The target was a P-II family nitrogen regulatory protein from Treponema.

Target sequence: MYRIEIISNKSVEEEITGALEENLPHILYTTVPLVYGRGGADRKLGTTTWPETNFVLISYIEDSELPVAKAVIASVKKKFKSEGIKMFAVRAEEL

Starting nanobody, numbered sequentially rather than by an antibody scheme: QLQLVESGGGLVQAGGSLRLSCTASGSPLEMGWFRQGPGKEREFVASIFVGDGALYYVDSVKGRFTISRDNAKNTLYLQMNSLKSEDTAVYYCAAKVLRGDRIEEHWGKGTRVTVSS

All structures and binding outcomes here were computed, and none came from an assay.

## Design 1

The first swaps were E30Y+G32M+S47Y. Binder E30 lay against target W50, which binder G32 and S47 only grazed. Following these swaps, the nanobody was predicted to bind far less tightly, so the starting sequence remained the parent. No reliable pose emerged, but the larger side chains may have crowded out the target's tryptophan.

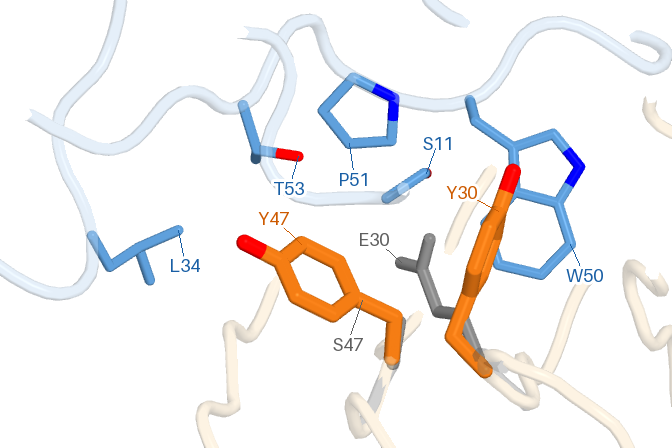
E30Y+S47Y laid onto the parent's pose near target W50 and P51, with old side chains gray, new ones orange and target residues blue. Dashes in these pictures mark polar contacts in a single prediction; the text counts only contacts that most of the models share.

## Design 2

Before G51R+L98F+E105D, binder G51 brushed target E14, L98 rested on target F80, and E105 packed against and hydrogen-bonded to target W50. The swaps probably improved binding, by the prediction, and this design became the parent. R51 formed salt bridges with target E13 and E14, F98 stayed on target F80, and D105 kept only the hydrogen bond. Binder A54 also reached target L34. Engaging the acidic helix may have helped, though no swap was tested alone.

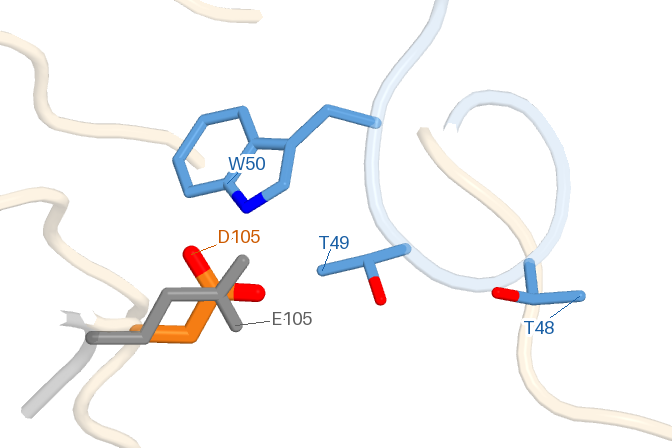
E105D beside target T48, T49 and W50.

## Design 3

L29V+R51Y+D101G replaced the salt-bridging arginine and two residues with marginal contacts, L29 near target S11 and D101 near target K79 and F80. Once these were in the sequence, predicted affinity was about unchanged, and the parent stayed. Y51 lay against target E13 and E14 and hydrogen-bonded to target T17, perhaps compensating for the lost salt bridges.

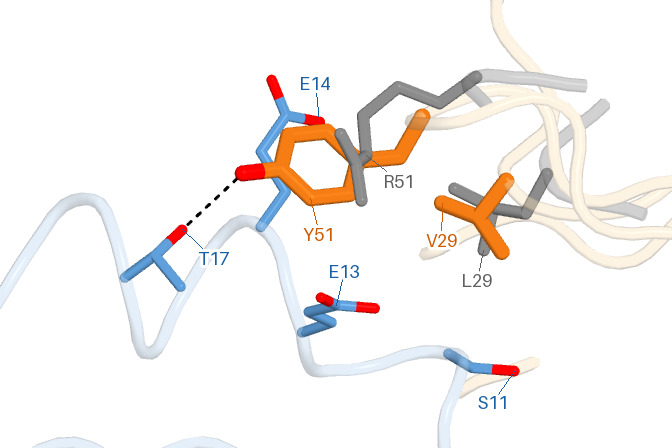
L29V+R51Y near target S11, E13, E14 and T17.

## Design 4

R51Y+Y56M+K96R changed the same arginine, along with Y56, which touched target Y36 and P51, and K96, which touched target W50. Following the swaps, the binder was expected to hold about as tightly as the parent, which was retained. Y51 repeated its contacts from design 3, M56 added target T53, and R96 stayed on target W50. The replacements seemed to do comparable jobs.

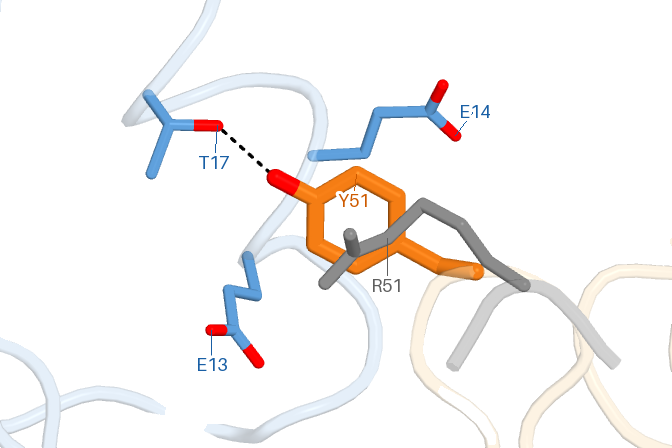
R51Y beside target E13, E14 and T17.

## Design 5

Y56M+K96R+D101G left binder R51 in place while changing the residues on target Y36, P51 and W50 and near target K79 and F80. In the calculation, this probably impaired binding, and it was dropped. M56 added target L34 and T53, but binder R51 lost its salt bridge to target E13, and binder F49 and A54 lost packing. Those indirect losses may have outweighed the gains.

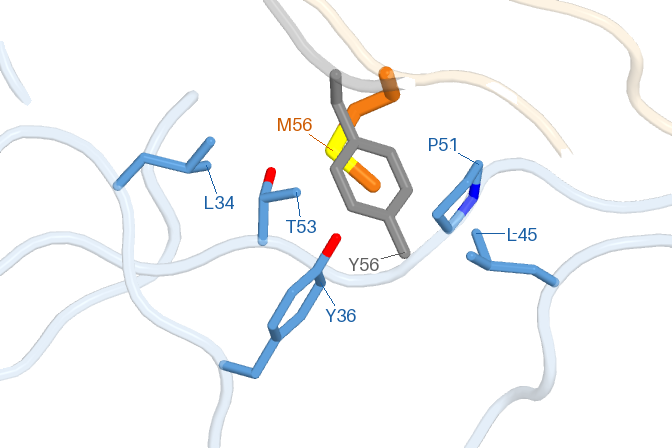
Y56M among target L34, Y36, P51 and T53.

## Design 6

E30K+K96N+D105G altered three neighbors of target W50: E30 and K96 packed against it, and D105 hydrogen-bonded to it. With these in the sequence, computed affinity was lower, and the parent stood. The binder could not be placed confidently. Glycine has no side chain to hydrogen-bond and asparagine offers less packing surface than lysine, so the tryptophan plausibly lost support.

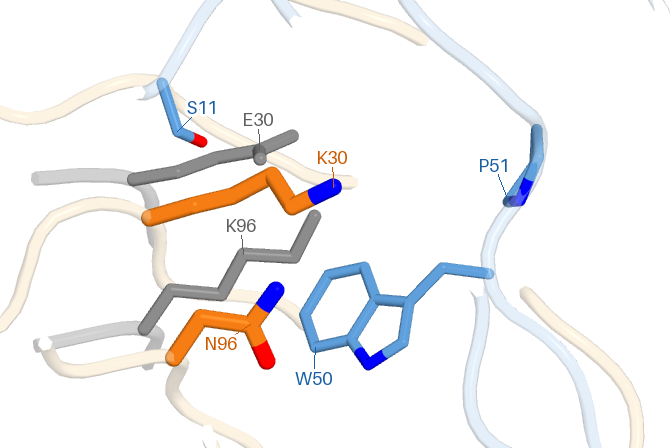
E30K+K96N near target S11, W50 and P51.

## Design 7

R51Y+K96R+I103L revisited the contacts with target E13, E14 and W50 and changed I103, which lay against target S11 and E83. Following these swaps, the binder was predicted to bind more tightly and became the parent. Y51 now hydrogen-bonded to target E13 and K10, including the lysine's backbone. L103 made only glancing contact, while binder L29 and F98 settled onto target S11. Since the other two swaps had appeared in design 4 without a gain, I103L may have allowed a better seating, although that design also differed at position 56.

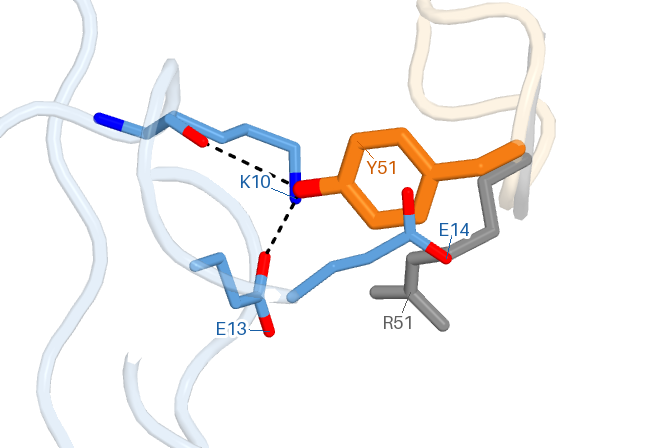
R51Y beside target K10, E13 and E14.

## Design 8

Before F49W+Y51G+R96K, binder F49 touched target K10 and T53, Y51 engaged target K10, E13 and E14, and R96 met target W50. The swaps probably impaired binding, by a large computed margin, and were discarded. W49 added target S11 and K96 kept target W50, but G51 had no lasting contact. Losing the tyrosine's ring and hydrogen bonds was a likely cost.

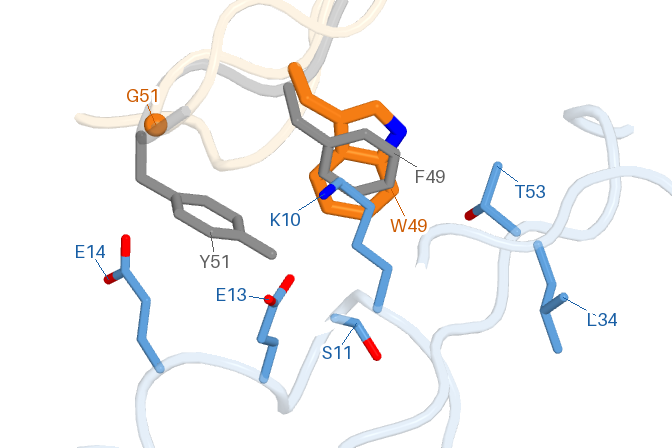
F49W+Y51G near target K10, S11, E13, E14 and T53.

## Design 9

P28A+A54V+Y56M+V97A changed A54, on target L34, and Y56, on target Y36 and P51; binder P28 and V97 had no consistent contacts. Once these swaps were in, predicted affinity was higher, and all were carried into the new parent. V54 spanned target K10 and L34, M56 traded target Y36 for T53, and neither new alanine engaged the target. Valine's extra nonpolar surface and methionine's flexibility may have improved the fit, though the alanines could have affected loop shape.

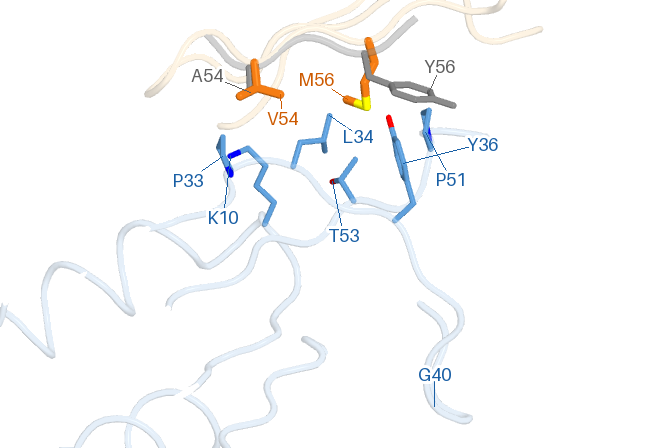
A54V+Y56M near target K10, L34, Y36, P51 and T53.

## Design 10

L29K+E30N+D52Y replaced L29 on target S11, E30 on target W50, and D52, which formed a salt bridge with target K10 but sat near the like-charged target E13. Following the swaps, modelled binding was far weaker, and the parent was kept. No trustworthy pose was available to explain this, though tyrosine could not have preserved the salt bridge.

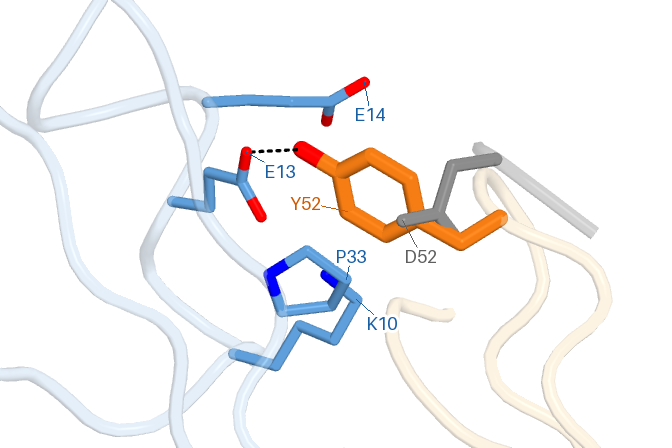
D52Y near target K10, E13 and E14.

## Design 11

Before M56F+R96F+D101V, binder M56 touched target P51 and T53, R96 touched target W50, and D101 skimmed target K79 and F80. The prediction was that these swaps probably impaired binding severely, so none was kept. The pose was uncertain, but rigid rings may have fitted poorly where flexible chains had been.

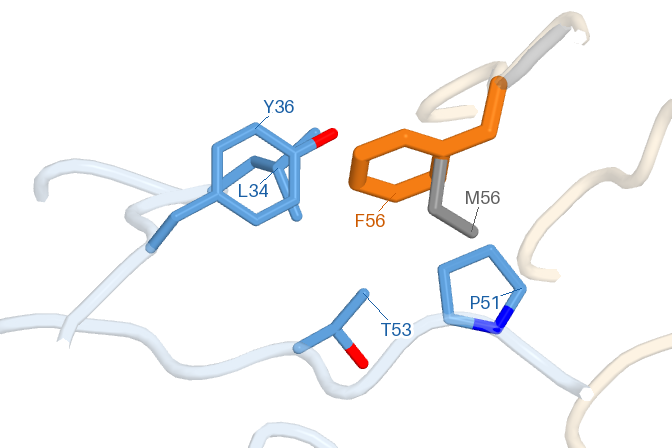
M56F laid onto the parent's pose near target Y36, P51 and T53.

## Design 12

Y51G+D101G+D105E changed the tyrosine on target K10, E13 and E14, the peripheral D101, and D105, which by now only grazed target W50. With these in place, computed affinity was far lower, and the parent stayed. E105 packed against and hydrogen-bonded to target W50, but G51 scarcely reached target E14. As in design 8, the missing tyrosine was the likeliest cause.

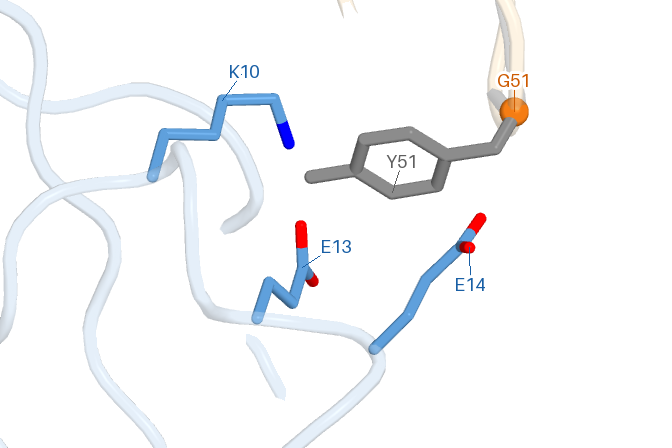
Y51G beside target K10, E13 and E14.

## Design 13

E30M+F49R+Y51H+F98L replaced E30 on target W50, F49 and Y51 around target K10, and F98, now against target S11, V12, F80 and E83. Following these swaps, the binder was expected to bind far less tightly and was set aside. With no dependable pose, repulsion between binder R49 and target K10 was only one possible explanation.

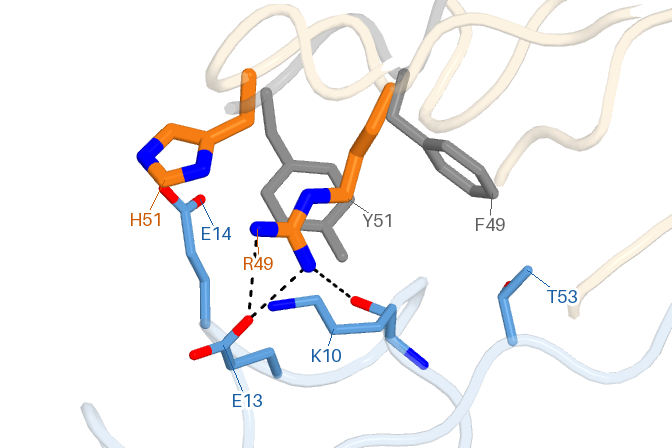
F49R+Y51H near target K10, E13, E14 and T53.

## Design 14

M56Y+R96K+D105E restored starting residues in place of M56, on target P51 and T53, and R96 and D105, beside target W50. This probably impaired binding, with a large predicted loss, and was not adopted. Y56 traded target T53 for Y36, while K96 and E105 both lay against target W50. These modest contact changes did not explain so large a drop.

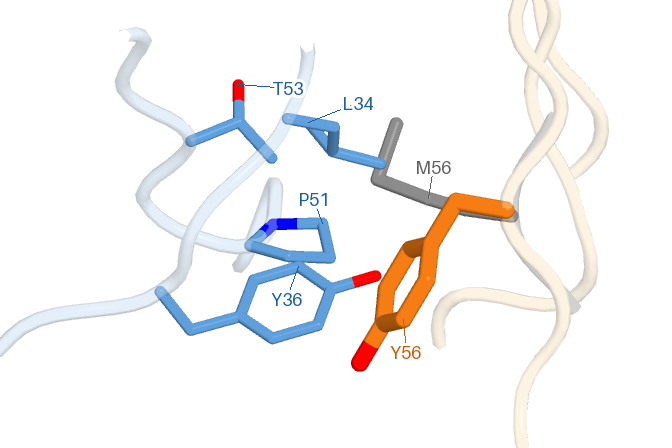
M56Y among target L34, Y36, P51 and T53.

## Design 15

Y51G+V54L+M56Y changed Y51 on target K10, E13 and E14, V54 on target K10 and L34, and M56 on target P51 and T53. Once these were in the sequence, predicted affinity was far lower, leaving the parent in place. G51 lacked the hydrogen bonds, L54 lost target L34, and Y56 exchanged target T53 for V35. Any of these could have contributed, though Y51G had again accompanied a steep fall.

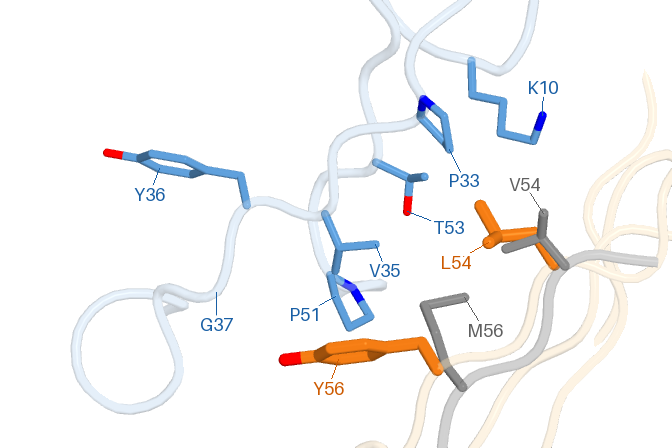
V54L+M56Y near target K10, V35, P51 and T53.

## Design 16

Before L29Y+E30D+D105E, binder L29 rested on target S11, while E30 touched target W50 and D105 brushed it. Following the swaps, the binder was predicted to bind far less tightly, and the parent was retained. Yet Y29 hydrogen-bonded to the backbone of target K10 and S11, and D30 and E105 both met target W50. The contacts did not account for the loss, a reminder that added hydrogen bonds need not help.

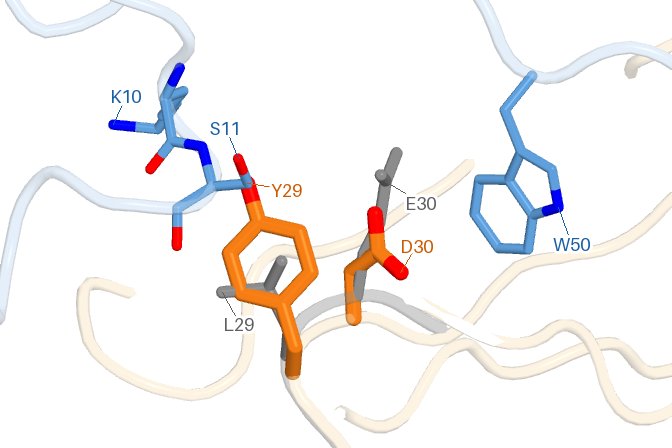
L29Y+E30D near target K10, S11 and W50.

## Design 17

S47E+V54Y+R96Q replaced S47 and R96, both now against target W50, and V54, on target K10 and L34. By the calculation, these swaps probably impaired binding greatly, and they were dropped. No convincing pose was found. A new charge beside the tryptophan or excess bulk at binder position 54 might have been responsible.

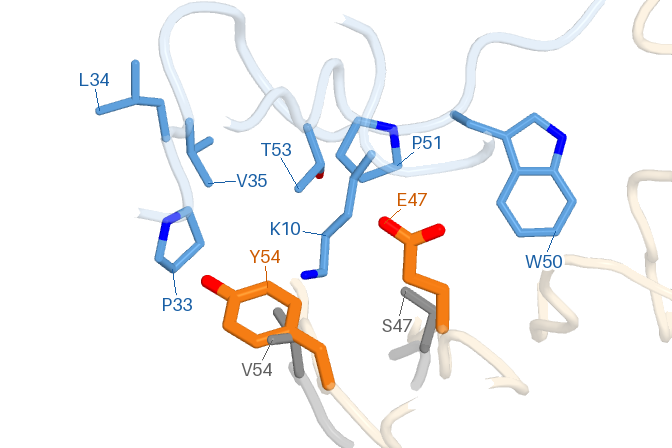
S47E+V54Y near target K10, L34 and W50.

## What the predictions favored

Design 9 was the best overall, predicted to bind far better than the start, with moderate confidence in its interface. It carried P28A+G51Y+A54V+Y56M+K96R+V97A+L98F+I103L+E105D.

Final sequence: QLQLVESGGGLVQAGGSLRLSCTASGSALEMGWFRQGPGKEREFVASIFVYDGVLMYVDSVKGRFTISRDNAKNTLYLQMNSLKSEDTAVYYCAARAFRGDRLEDHWGKGTRVTVSS

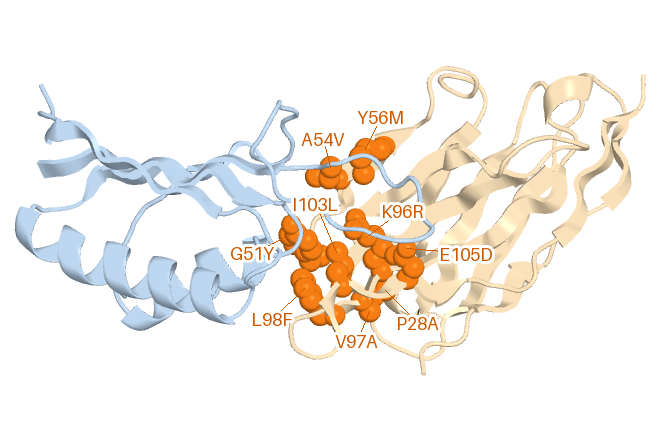
The whole final complex, with the target pale blue, the binder pale orange and side chains that differ from the start as orange spheres.

The predictions favored a binder that surrounded target W50, here with E30, F34, S47, A94 and R96. Small residues at 32 and 47 and a long, positively charged chain at 96 appeared to suit that site. Around target K10 and the neighboring acidic helix, they favored an aromatic ring at binder 49, a hydrogen-bonding tyrosine at 51 and a salt-bridging aspartate at 52. Nonpolar binder residues completed the interface: L29 on target S11, a compact V54 on target K10 and L34, F44 and a flexible M56 on target P51, and an aromatic F98 on the patch around target F80.

The predictions disfavored designs that added bulk near target W50, replaced binder E30, cut Y51 back to glycine, put a positive charge at 49, removed the acid at 52, or exchanged M56 for a ring once V54 was present. Because swaps always came in groups, each of these preferences remained an inference from combinations.